User: The target is molybdopterin-guanine dinucleotide biosynthesis protein B from Prevotella intermedia.

Target sequence: MEDKKKMKVIVLKGRDNSGKTTTLKKVYELLKAACEEPETDYKVELEGNDDFRDVINFAGKRIGIVTQGDYGDEIEKDYKGVIPSELEKRPALSVRDHLKILKKKKCDIAICACTTEKKIEKTIKRHYPKNTFIDKEVKSLQEIENTQKAMEIIQILKLWLLNATK

Starting minibinder: MEEEEEEEIAELLEEFTELLKELYERAEETPGNKLYEIKLEDFEEAFKEAIKSPDIEDFIEELKYAIEILEDFLDLDEEARRRRGRRR

Computed backbone of the complex, before any changes:
């Protein structure tokens, strides 16, 4: 039963400016709109007002969402272990750090973003054996692709939730 | 039940992807035509209803309904494009 205790992860992978943050914001809003009275944890605003981390209670499961995913090992090394301040949003947390936080918050499923760097993908796959990666590209009509990818993420999420809740 | 329904949802996801990709491609070919964005909004409203579904069978049925909205629009749009070309 240890496999059932592991946090499952959906990762939106794409280059800078591919619309990862906007796409994950869309996922967040669609999930909240599907609840008459959505229950959320304390939402944490990150770097400026564009990125955040939150936990939504949806379909009896805890769903973690984090929109910040551009920080890799290099940025983490520069700030390793020193800045304990939510006021220092810029380059404070890697995707690994975000996922550790969401796991500590008892999320059943986490939805996050990452860059196309192979090292980040290998790290996520090593630590979270149940995972799915979705590729996001830079497009001239990005609003449509952002919506398409948000819906794709939600379909995967619904599949996992409905199979789990039988 | 898990394998058969998971396969059906995966097939529907592939259908979603192809239809939305086609919508995107047509929107790129006609920049400034907001009809494609309006139809995406109609699809999104139907998708929101699918998100609410309480079980896999309802989810599949609601997904099919949302797909039909896009399919119907793309079929009508294709016919309209042929009529414009036929007049030439």
């Amino acid at each position: 039963m240890e496999d059932k205790k592991k946090m499952k992860v959906i990762v939106l992978k794409g280059r800078d400016n591919s619309g990862k943050t906007t796409t994950l914001k869309k996922v967040y809003e669609l999930l909240k709109a599907a609840c008459e009275e959505p229950e959320t944890d304390y939402k944490v605003e990150l770097e400026g007002n564009d990125d955040f981390r939150d936990v939504i209670n949806f379909a009896g499961k805890r769903i973690g969402i984090v929109t910040q995913g551009d920080y890799g090992d290099e940025i983490e090394k520069d700030y390793k272990g020193v800045i304990p301040s939510e006021l220092e949003k810029r380059p404070a947390l890697s995707v690994r750090d975000h996922l550790k936080i969401l796991k500590k918050k008892k999320c059943d499923i986490a939805i996050c973003a990452c860059t196309t760097e192979k090292k980040i993908e290998k790290t996520i796959k090593r630590h979270y054996p149940k995972n799915t990666f979705i590729d996001k590209e830079v497009k001239s009509l990005q609003e449509i692709e952002n919506t398409q990818k948000a819906m794709e993420i939600i379909q995967i999420l619904k599949l996992w939730l409905l199979n789990a809740t039988k | 039940m898990e394998e058969e329904e998971e396969e059906e949802i995966a097939e529907l996801l592939e259908e979603f992807t192809e239809l939305l990709k086609e919508l995107y491609e047509r929107a790129e070919e006609t920049p400034g035509n907001k009809l494609y964005e309006i139809k995406l909004e109609d699809f999104e409203e139907a998708f929101k209803e699918a998100i609410k579904s309480p079980d896999i069978e309802d989810f599949i049925e609601e997904l099919k309904y949302a797909i039909e909205i896009l399919e119907d629009f793309l079929d009508l749009d294709e016919e309209a494009r042929r009529r414009r070309g036929r007049r030439r």

Every structure and binding outcome here is predicted rather than measured. How does the candidate M1I+E44D fare?

Expert: Computed binding goes down, so the starting design remains the baseline. The binder's shorter D44 keeps the salt bridge to target K26 but rests against M151 instead of T147. Binder I1 gains contact with target L162 and N163, while binder L13 and F59 lose target E152 and Q155, respectively. Those losses may outweigh the gain, but neither mutation can be singled out.

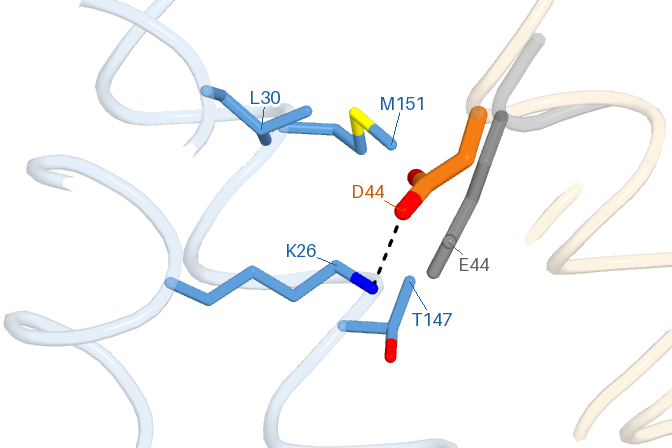
E44D is shown with target K26, L30, T147 and M151, with the old side chain gray, the new one orange and target residues blue. Dashes in these pictures mark polar contacts in a single prediction; the discussion ignores those that don't recur across predictions.

User: What about L40F+K48R?

Expert: The pair is predicted to be tolerated, and the baseline stays. In the binder's second helix, F40 meets target T147 as leucine does, and R48 adds target A33 to the existing L30 contact. The extra bulk brings no evident benefit.

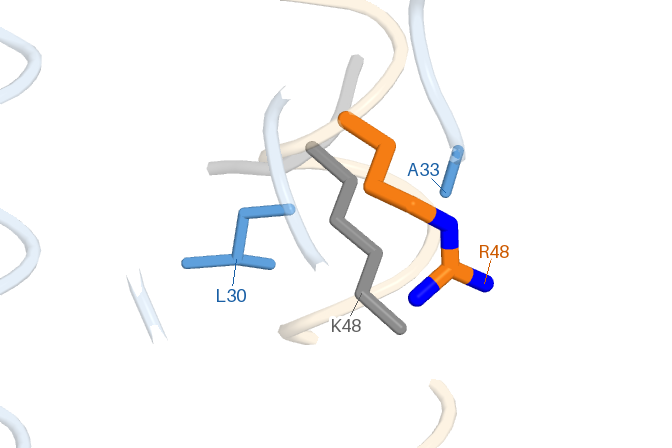
K48R appears beside target L30 and A33.

User: And A27Y+E44G?

Expert: This candidate is predicted to be damaging and is dropped. It cannot be placed reliably on the target, so its contacts are unknown. Glycine removes the side chain that pairs with target K26 and may loosen the second helix, while tyrosine adds bulk where binder A27 only grazes target L141. Either could be responsible.

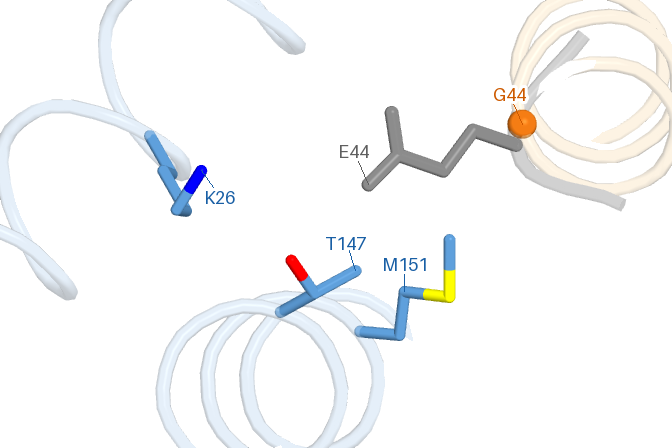
E44G is drawn with target K26, T147 and M151.

User: What does F16L do?

Expert: Computed binding holds about level, leaving the baseline in place. F16, in the binder's first helix, lies against target Q155, whereas leucine finds no lasting partner. That ring contact seems dispensable here.

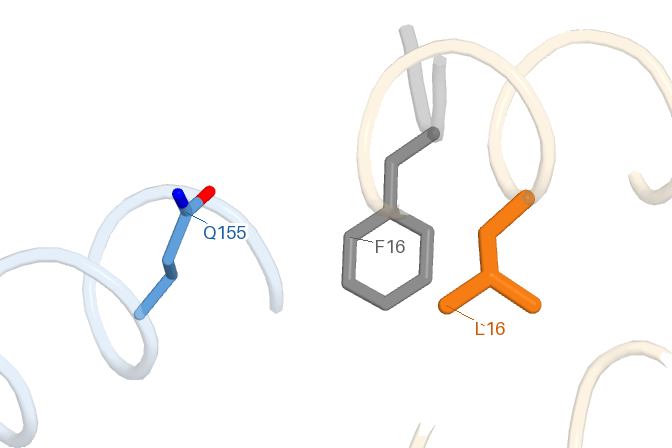
F16L is shown near target Q155.

User: How about A27N?

Expert: It is predicted to be tolerated, though it is not carried forward. The binder's alanine hardly reaches target L141 and asparagine makes no stable contact, suggesting a peripheral position.

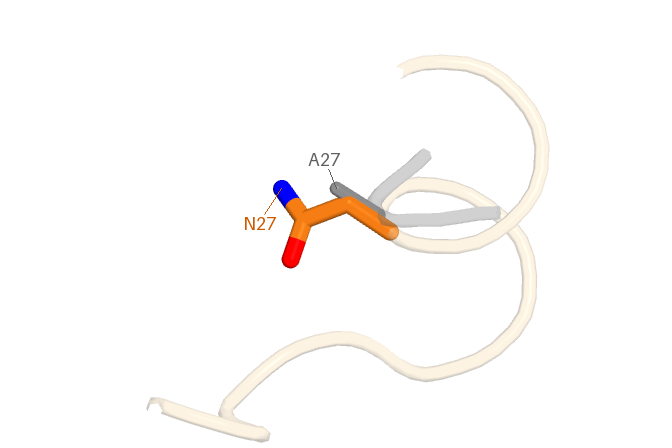
A27N is shown with the old binder laid onto the new pose and no target residue close enough to draw.

User: What happens with E6K+T17E?

Expert: The modelled interface deteriorates, and the baseline stands. In the binder's first helix, E6 hydrogen-bonds to target N163 and T17 skims Q148. The candidate changes the charge at both positions, but it has no dependable binding arrangement, so contacts cannot reveal the cause.

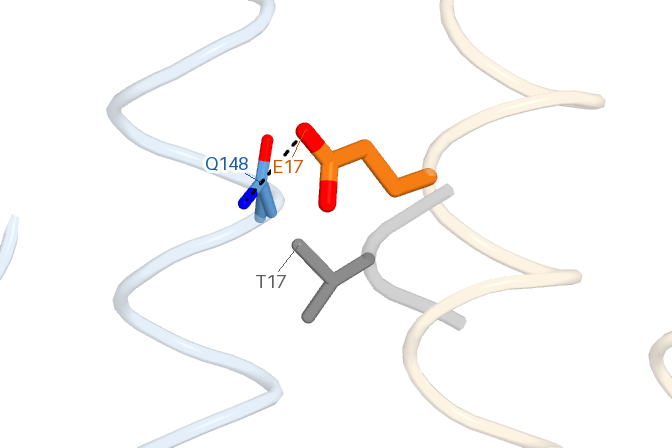
T17E appears with target Q148.

User: And L13F?

Expert: Computed binding goes up, making this the new baseline. Leucine in the binder's first helix touches target E152 and Q155, while phenylalanine touches M151 and Q155. The ring probably finds a better partner in nonpolar methionine than leucine has in glutamate. Binder M1 also gains a backbone hydrogen bond to target N163, although binder I56 and F59 lose target L162 and Q155, respectively.

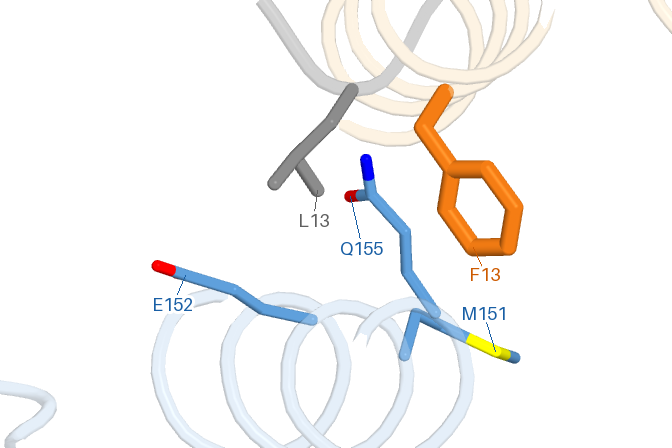
L13F is drawn with target M151, E152 and Q155.

User: What comes of E2M+F13L?

Expert: The combination is predicted to be damaging, so F13 stays. Binder L13 returns from target M151 to E152, and binder M1 loses its hold on target L159 and N163. Binder position 2 merely brushes the target with either side chain. This largely undoes the previous changes, pointing to the missing ring as the likely cause.

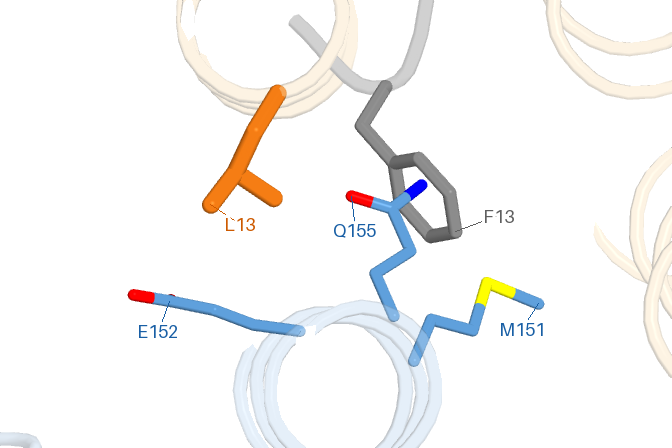
F13L is shown beside target M151, E152 and Q155.

User: How does E6K+Y24E compare?

Expert: Computed binding goes down, and neither mutation is kept. In the baseline, binder Y24 lies across target E143 and I144 and hydrogen-bonds to T147; glutamate retains only I144. Binder K6 also gives up the hydrogen bond to target N163. Both ends of the first helix lose contacts, so the cost could come from either.

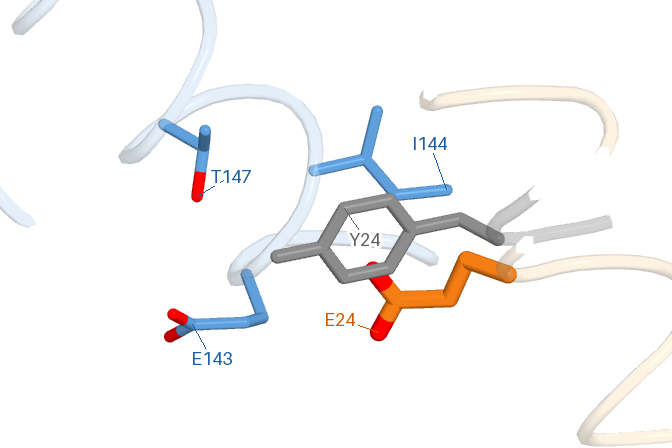
Y24E appears with target E143, I144 and T147.

User: What about A50I+I51F?

Expert: The modelled interface deteriorates, so the baseline is unchanged. Binder I51, near the end of the second helix, sits among target L30, A34, F58 and I154. Phenylalanine leaves A34 and adds L31, L157 and K158, while binder position 50 stays marginal. Elsewhere, binder M1 loses its hydrogen bond to target N163, and binder F59 loses target L162. The added bulk may disturb the wider fit despite its new local contacts.

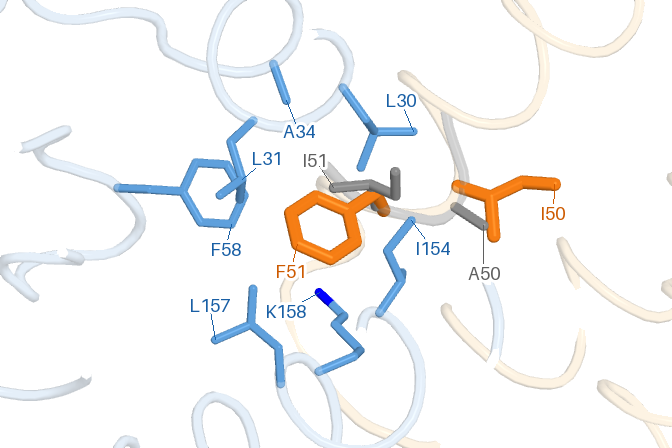
I51F and A50I are shown with target L30, L31, A34, F58, I154, L157 and K158.

User: And E44R+I51L?

Expert: This pair is predicted to be advantageous and becomes the baseline. Binder R44 loses the salt bridge to target K26. Binder L51 keeps target L30, A34 and the backbone hydrogen bond to K158, but leaves F58 and I154. These local losses don't explain the gain, which may arise nearby: binder K48 reaches target A34, binder K52 forms a salt bridge with target E36, and binder I56 regains target L162.

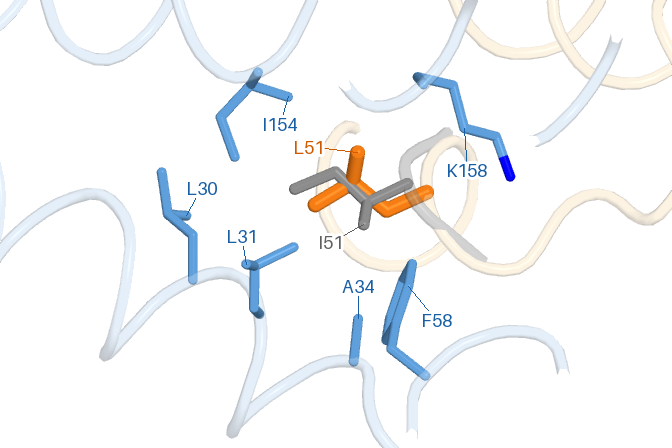
I51L is drawn among target L30, L31, A34, F58, I154 and K158.

User: What does T17L+Y24E give?

Expert: Computed binding is about the same, and the baseline holds. Binder L17 keeps threonine's contact with target M151 and adds packing and a backbone hydrogen bond with Q148. Binder E24 loses target E143 but keeps I144 and T147, hydrogen-bonding to the latter. Other contacts slip, including binder F13 with target M151, so gains and losses may cancel.

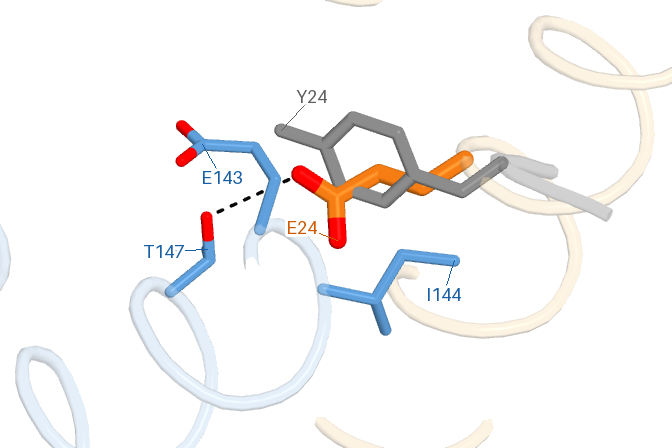
Y24E is shown against target E143, I144 and T147.

User: And Y24E+P54I?

Expert: Here computed binding goes down, so the candidate is set aside. Binder E24 holds only target T147, losing tyrosine's reach to E143 and I144. Binder F13 and L51 also slip off target M151 and L30, respectively. Position 54, in a binder loop, scarcely meets target L162 and T165 either way, but replacing proline could alter the loop's shape, so Y24E cannot take all the blame.

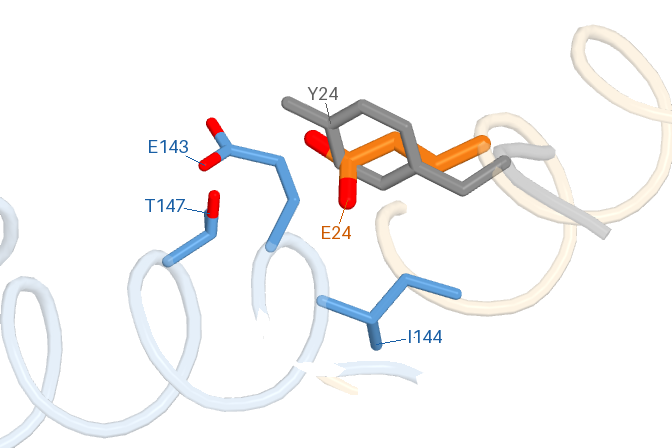
Y24E appears alongside target E143, I144 and T147.

User: How does E6K+K48I fare?

Expert: The modelled interface improves, and both mutations join the baseline. Binder K48 touches target A33 and A34; isoleucine keeps those and adds L30, plausibly suiting this nonpolar patch better than a charged side chain. Binder K6 loses the hydrogen bond to target N163 and has no lasting replacement. The contacts suggest a benefit at position 48, but neither mutation is tested alone.

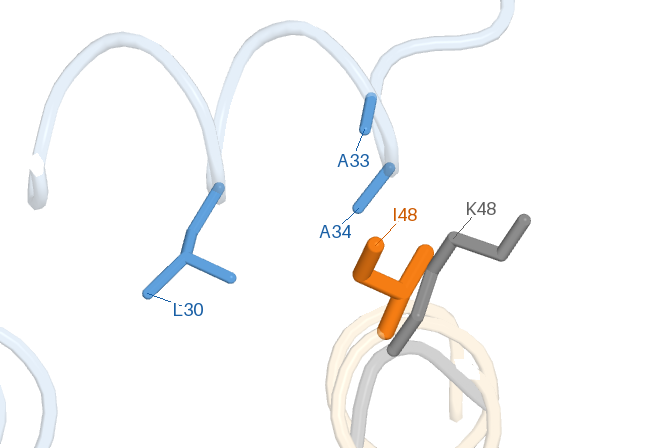
K48I is drawn with target L30, A33 and A34.

User: What about L20I?

Expert: It is predicted to be damaging, so the binder keeps L20. Leucine only grazes target T147, whereas isoleucine settles against it, which doesn't explain the decline. Isoleucine's branching close to the backbone may suit the first helix less well.

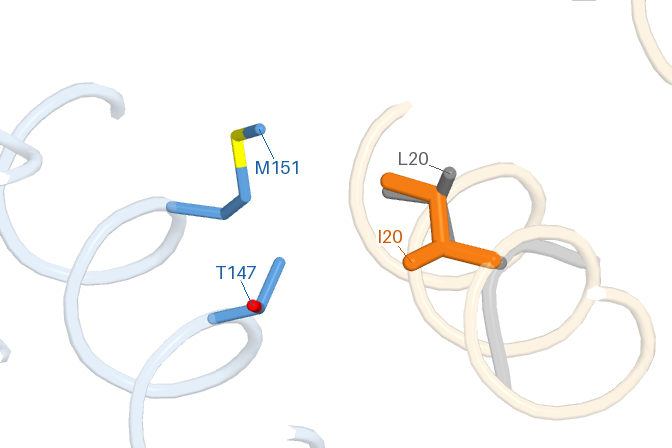
L20I is shown near target T147 and M151.

User: And F47L?

Expert: Computed binding goes down, and F47 stays. From the binder's second helix, the ring spans target L30, M151 and I154, while leucine falls short of I154. Binder L51 picks up that contact, but binder T17 shifts from target M151 to Q148. The smaller side chain probably fills this hydrophobic surface less completely.

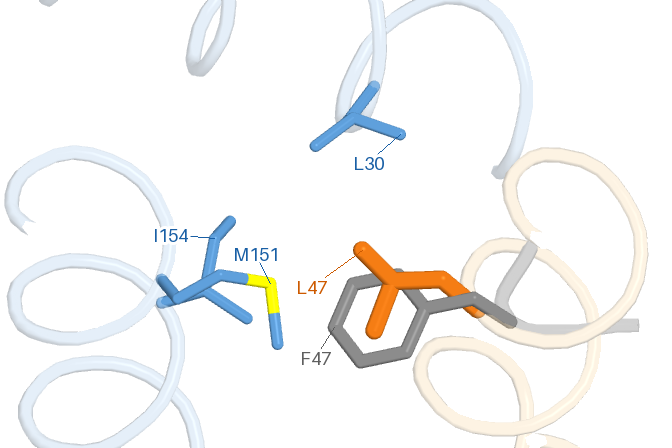
F47L appears with target L30, M151 and I154.

User: Which design comes out best, and what does this target want from a binder?

Expert: The best carries E6K+L13F+E44R+K48I+I51L. Its computed binding is far better than the starting design's, and its interface is predicted with confidence.

Final sequence: MEEEEKEEIAELFEEFTELLKELYERAEETPGNKLYEIKLEDFREAFIEALKSPDIEDFIEELKYAIEILEDFLDLDEEARRRRGRRR

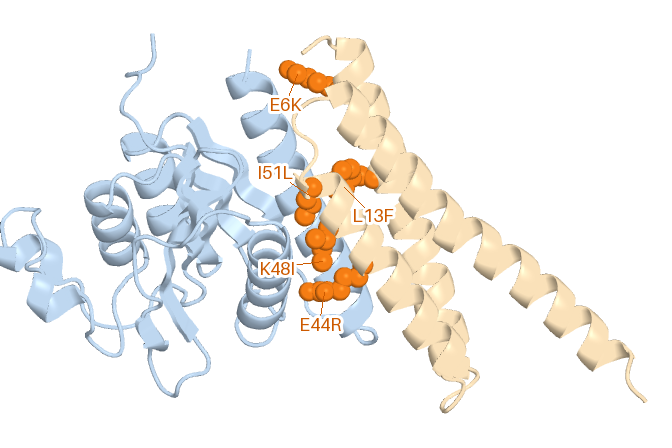
The whole final complex is shown with the target pale blue, the binder pale orange and side chains that differ from the start as orange spheres.

The predictions favor nonpolar side chains fitted to the target's helical surface. At the center, they prefer phenylalanine to leucine at binder positions 13 and 47, where the rings share target M151 and extend to Q155, L30 and I154. Beside them, the favored combinations place aliphatic I48 and L51 over the target's L30, A33 and A34 patch.

At one end, binder Y24 covers target E143, I144 and T147 and hydrogen-bonds to T147; among the pairings tried, glutamate there is tolerated only alongside T17L. At the other, binder M1, I9, I56 and F59 cover the target stretch from K158 to N163. Backbone hydrogen bonds link binder L51 and S53 to target K158, and binder M1 to target N163.

The predictions argue against isoleucine at binder position 20 and the combined bulk of A50I+I51F. Candidates containing E44G or T17E lose a reliable pose, though their partner mutations may contribute. Not every polar contact needs preserving: the best design does without both the salt bridge from binder E44 and the hydrogen bond from binder E6.